Reshaping a minibinder against an archaeal ferredoxin-type protein

The target was a 4Fe-4S ferredoxin-type domain-containing protein from a Candidatus Bathyarchaeota archaeon: MSNRLIFKTRTCEVIIDYDKCIAPKCRFTCVKADRLYGRSILKIADGKPVLAVSMDEASRICNECLACEIHCEWSGGKAVKVVVPL

The starting design was a 92-residue minibinder: GFSVKTAERLVEKLIEAFSREPPDDFPDIESLKNYLERIRSAYKKMFELLLSVKEGASPEERREIERLRRILFRIGRIQRRRIRRRAKRLRA

The predicted pose of the binder on its target:
């Protein structure tokens, strides 16, 4: 579990599993998707998708579009999951 | 389908089911999780379908694709809130 980025949003929890992540081979499709459809809360650092803002800021501004998960499933390593805690 | 019009028609049909009010009563959290997963799967499939036709789309077609994507986004948020309210009632 330690090789993960996890942050809350308003109604979801976003998980990036670095063991499954194939960046840079996917050309950082999740970061690009976040820029296109989200609020630019992800960036590239050390060959990995990471938060561009604090966890608190990410939780406030994430629009929960799921584009990061969808693009990672489509053309990445299926490393990004957006879950809804019930 | 590979054409923009075919993809739009399929998404418009799927939106009807996707937008329906969830049942008022669920027996337990597990059944609610299964319902949520079906809703999320439908959202993701429709988003992926729109992405698959976007690359070859004309500017006018891209605008219509984006309009549908925004509708899906709004419905998805509404459905998540509805499901979370039902989960809250089950836990109370």
């Amino acid at each position: 579990m330690s090789n993960r980025l996890i942050f809350k949003t308003r109604t979801c929890e976003v998980i990036i599993d670095y063991d499954k992540c194939i960046a840079p081979k996917c050309r950082f499709t999740c970061v690009k998707a976040d820029r296109l459809y989200g609020r630019s809360i992800l960036k590239i650092a050390d060959g990995k998708p990471v938060l561009a803002v604090s966890m608190d800021e990410a939780s406030r501004i994430c629009n929960e579009c799921l584009a990061c998960e969808i693009h990672c499933e489509w053309s990445g390593g299926k490393a990004v999951k957006v879950v809804v805690p019930l | 389908g590979f054409s923009v019009k075919t993809a739009e028609r399929l998404v418009e049909k799927l939106i009807e089911a996707f937008s329906r009010e969830p049942p008022d009563d669920f027996p337990d959290i597990e059944s609610l999780k299964n319902y949520l997963e079906r809703i999320r799967s439908a959202y993701k499939k429709m988003f992926e379908l729109l992405l698959s036709v976007k690359e070859g789309a004309s500017p006018e077609e891209r605008r219509e694709i984006e309009r549908l994507r925004r509708i899906l986004f709004r419905i998805g948020r509404i459905q998540r809130r509805r499901i979370r309210r039902r989960a809250k009632r089950l836990r109370a």

The site on the target ran from a helical patch around Y37, I70 and W74, past the N63 to L66 loop, to R10, T11 and the tail ending at L86. The binder covered it with helix 2, including positions 29 to 54, and helix 3, including 69 to 91. Nothing was measured in a lab, so every structure and effect here was computed. The starting design served as the first lead.

We begin with L32R/R77M. For this variant, predicted affinity fell sharply relative to the current lead. L32 had only grazed the target's L86, and R77 the target's N63. The variant could not be placed reliably, and such faint contacts did not explain why.

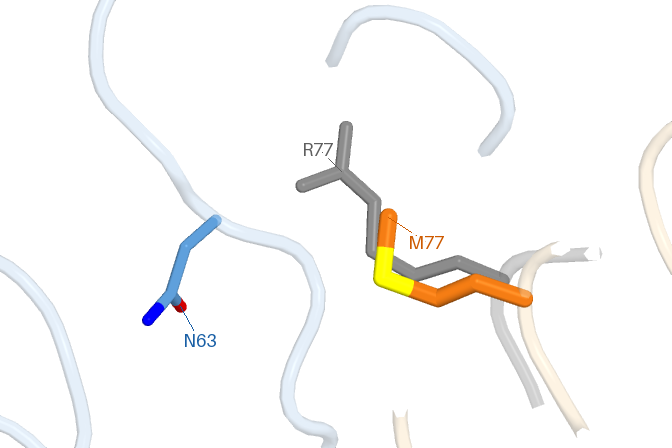
R77M near target N63, overlaid on the earlier pose, with the old side chain gray, the new one orange and target residues blue, as in all close-ups. Here and below, any dashes link polar atoms that lie close in one sampled model; the text goes by what most predictions agree on, which may be fewer bonds.

From what the model said, R40I/I83E likely diminished binding greatly, leaving no dependable pose. R40 had formed a salt bridge with target E69 and a hydrogen bond to the target's V82 backbone, neither possible for an isoleucine side chain. Glutamate also put a charge where I83 had rested against target L86.

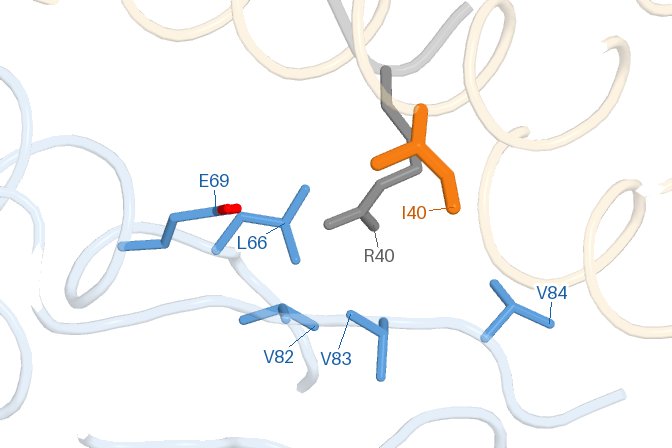
R40I with target L66, E69, V82, V83 and V84.

Once L51F/R80D was introduced, the design became a much weaker binder in the prediction. Its placement was uncertain. L51 had leaned on target H71, while R80 had touched target C12 and V84 and paired with E64. Aspartate may have turned that attraction into repulsion, though the bulkier phenylalanine could also have mattered.

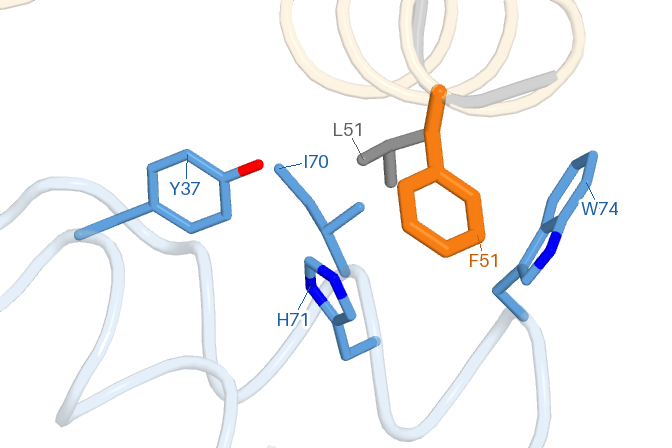
L51F, overlaid on the earlier pose, with target Y37, I70, H71 and W74.

For R81H/I83T, computed affinity dropped steeply, and no convincing complex emerged. R81 had lacked a lasting partner, so the more visible cost was a smaller, more polar residue facing target L86 at position 83.

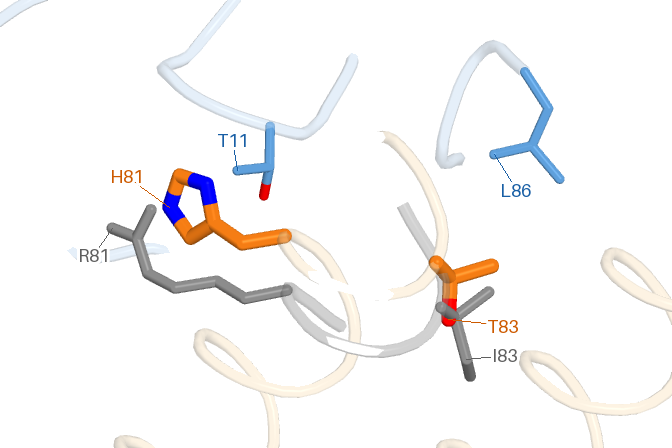
R81H and I83T with target T11 and L86.

The model suggested that R69Y/R91F greatly weakened binding, with no trustworthy arrangement of the chains. R69 had lain against target Y37, and R91 had hydrogen-bonded to the target's L86 backbone. A phenylalanine side chain cannot make that bond, but either substitution could have been responsible.

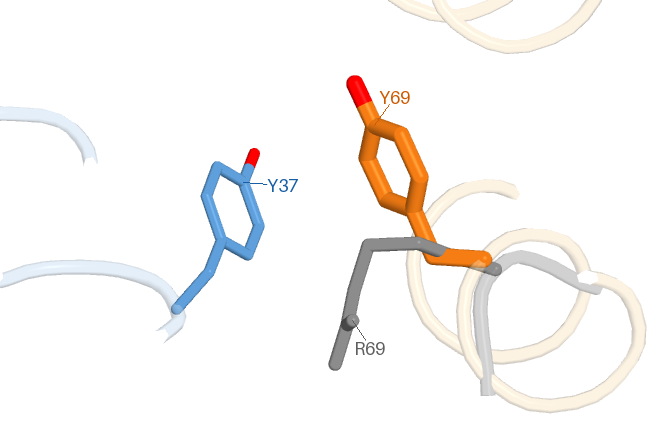
R69Y, overlaid on the earlier pose, with target Y37.

With Y43H/S52W, the design became a weaker predicted binder. Y43 had bonded to the target's C65 backbone and nestled against L66 and I70, whereas the shorter histidine only skimmed all three. W52 found no stable partner, and binder L51 and K54 let go of target H71 and Y37. Position 43 seemed to need tyrosine's reach.

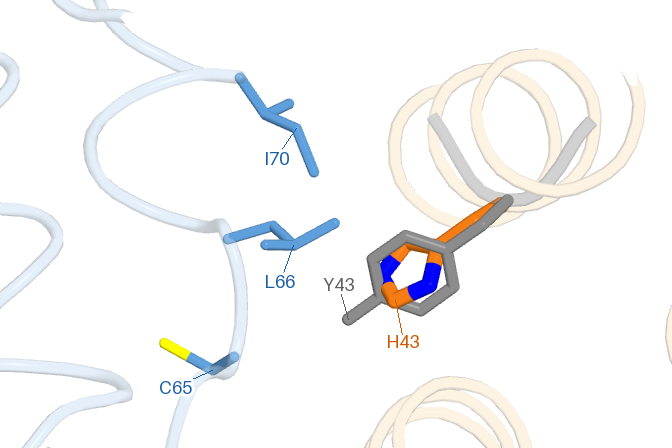
Y43H with target C65, L66 and I70.

For I29M/R81D, predicted affinity stayed about level. Methionine reached target L86 more fully than isoleucine had, and D81 gained a salt bridge with target R10. However, binder K33 left that leucine and binder R84 approached the like-charged R10, so gains and losses may have cancelled. The starting design remained the current lead.

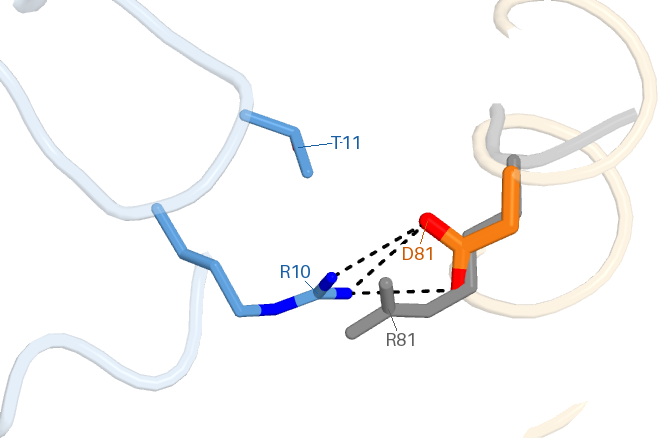
R81D with target R10 and T11.

According to the model, K33L/R84P likely cut binding severely, and the pose became unreliable. K33 had touched target L86, and R84 had lain across target T11 and V84. Proline removed that long side chain and may have distorted helix 3.

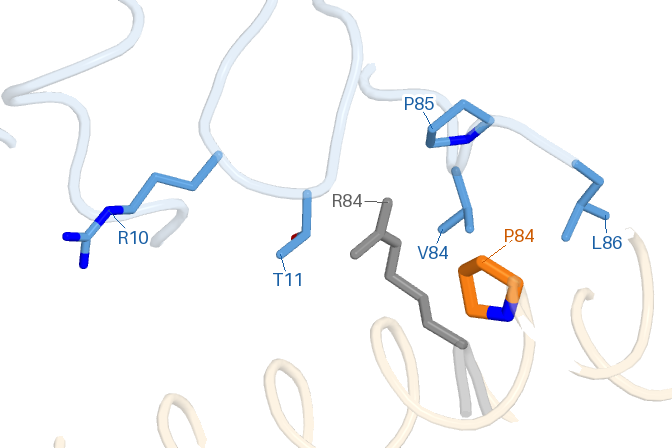
R84P with target R10, T11, V84, P85 and L86.

Once K33Y/Y43K was in place, the design was expected to bind far more weakly. It found no clear seat on the target. A ring replaced the flexible lysine beside target L86, while position 43 lost the ring that had fitted against target L66 and I70.

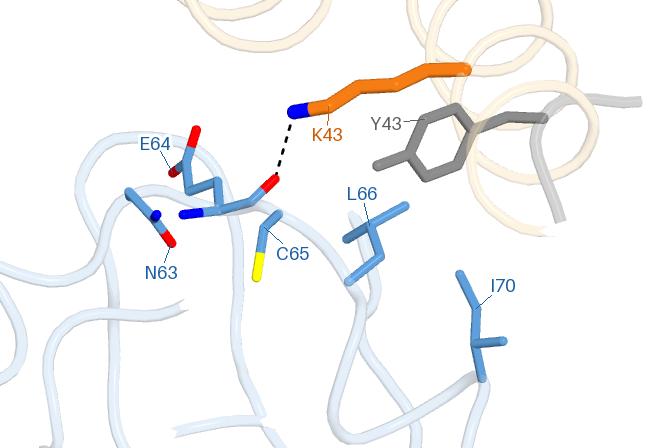
Y43K with target N63, E64, C65, L66 and I70.

For K33R/R69F, predicted affinity rose, and this design became the current lead. Arginine kept the contact with target L86, and phenylalanine kept the one with target Y37. Binder L51 and F73 now also met that tyrosine, suggesting a more complete hydrophobic cluster, though neither substitution could be credited alone. Since phenylalanine was accepted at 69, an aromatic ring as such probably did not explain the R69Y/R91F result.

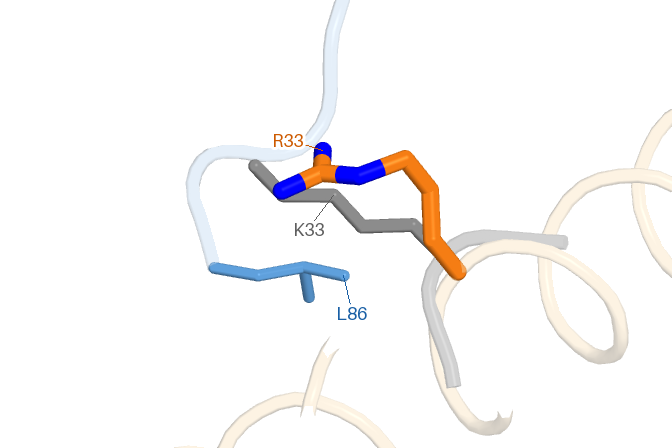
K33R with target L86.

Built on that lead, F73L/A87I likely diminished binding greatly, the model indicated. F73 had touched target Y37 and C65. Leucine kept C65 and picked up N63 but lost the tyrosine, and binder K54 lost its hydrogen bond there too. I87 still met target L86, while binder L36 no longer did. A thinned cluster or crowding at the tail could account for this.

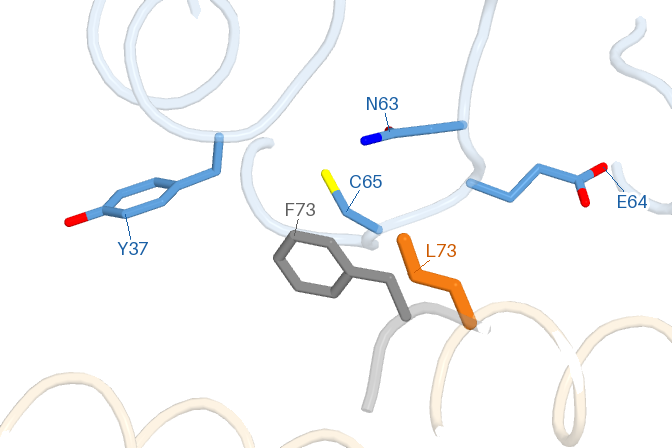
F73L with target Y37, N63, E64 and C65.

With S52R/R80V, the design became a tighter predicted binder and took over as the current lead. R52 merely brushed target W74. Valine gave up R80's bonds to target T11 and E64 and its contact with C12, keeping only V84. Binder R77 settled against target E64, and binder R40 met L66 while losing its salt bridge to E69. Perhaps a compact nonpolar residue let the helices sit better, but the contacts did not clearly explain the gain.

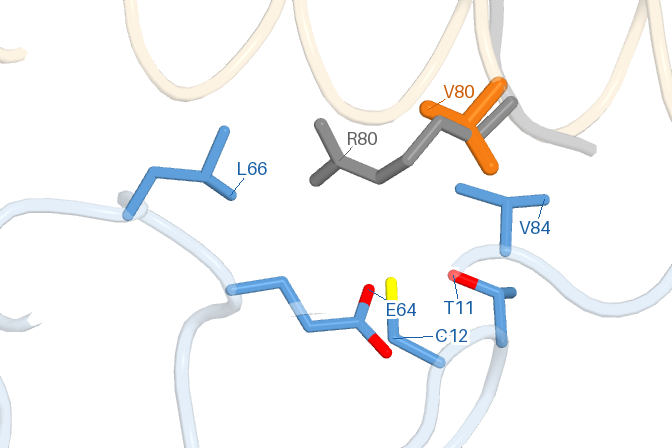
R80V with target T11, C12, E64, L66 and V84.

For I39Y/L51I, made with all four retained substitutions in place, computed affinity hardly moved, and the lead was unchanged. Neither residue at 39 engaged the target consistently. I51 kept target Y37 and W74 but lost H71, and the hydrogen bonds from binder E48 and K54 disappeared, apparently at little cost.

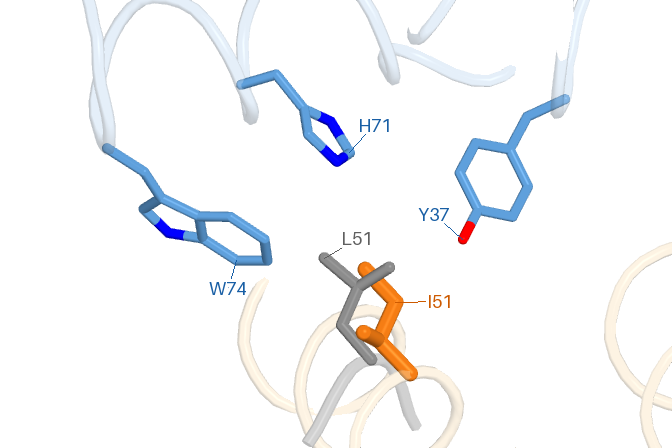
L51I with target Y37, H71 and W74.

By the model's account, E37I/Y43K likely weakened binding drastically. Binder position 37 stayed clear of the interface before and after. K43 bonded to the target's backbone at E64 instead of C65 and still touched L66, but no longer lay against C65 or I70. A substitute hydrogen bond apparently could not make up for the ring.

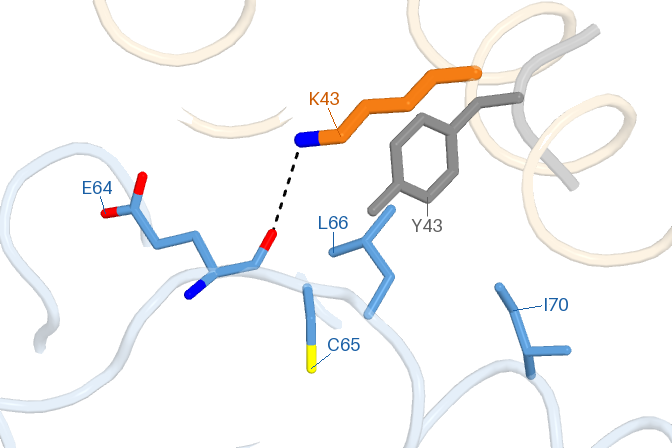
Y43K with target E64, C65, L66 and I70.

Once F47V/R77D was introduced, the modelled binder became much weaker. F47 had spanned target Y37, A67 and I70, whereas valine reached only I70. D77 gained a salt bridge with target R10, but lost R77's bond to the target's N63 backbone and sat near the like-charged E64. Both lost packing and repulsion were plausible causes.

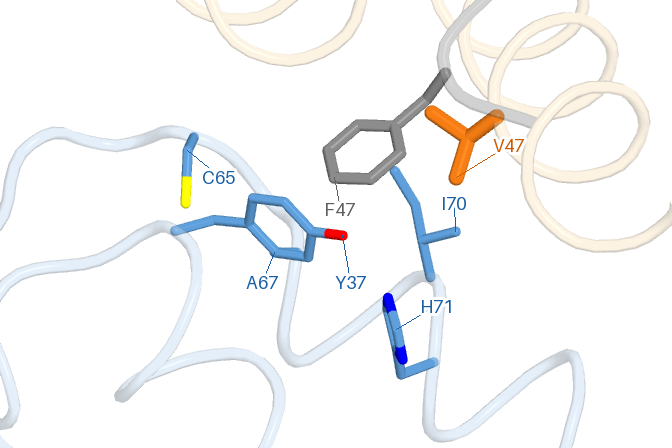
F47V with target Y37, C65, A67, I70 and H71.

For R40V/F73M, predicted affinity fell far below the current lead's. Valine lost R40's bond to the target's V82 backbone and scarcely reached L66. Methionine preserved F73's contacts with target Y37 and C65, which pointed toward position 40, although losing the rigid ring may also have hurt.

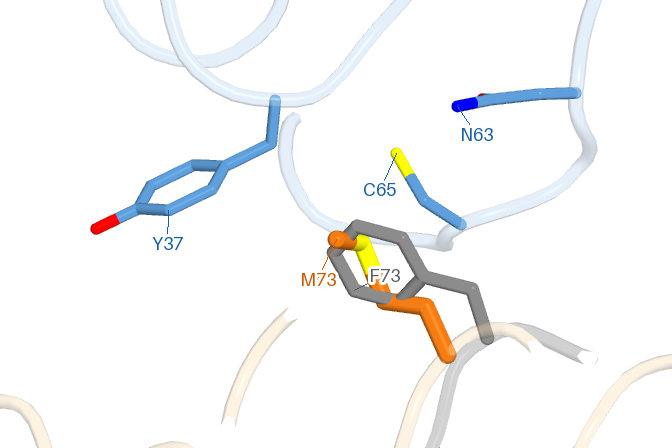
F73M with target Y37, N63 and C65.

The best design overall carried K33R/S52R/R69F/R80V. It was predicted to bind far better than the start, with a confidently modelled interface: GFSVKTAERLVEKLIEAFSREPPDDFPDIESLRNYLERIRSAYKKMFELLLRVKEGASPEERREIERLFRILFRIGRIQVRRIRRRAKRLRA

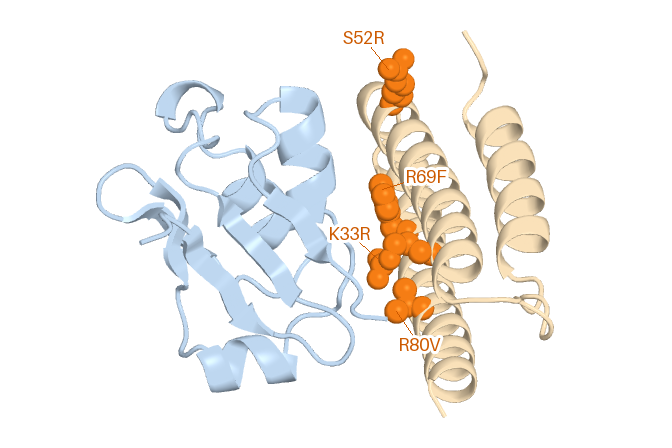
The final complex, with the target pale blue, the binder pale orange and side chains that differ from the start as orange spheres.

So what did this target want? Substitutions always came in pairs, so each preference is an inference. The predictions favored a hydrophobic cluster around target Y37, built from binder F47, F69, F73 and a leucine or isoleucine at 51. They favored tyrosine at 43, covering target L66 and I70 while bonding to the backbone, and long arginines at 40, 77 and 91, where side chains reached backbone atoms. Binder K44 kept salt bridges to target E69 and E73. Along the target's tail, the favored design used R33, L36, a compact V80, R84 and A87.

The predictions argued against shrinking or replacing the rings at 43, 47 and 73, shortening R40, making I83 polar, putting proline in helix 3, and placing aspartate at 77 or 80 near target E64. A new salt bridge did not guarantee better predicted binding, and close nonpolar fit with well-placed backbone bonds appeared to matter more.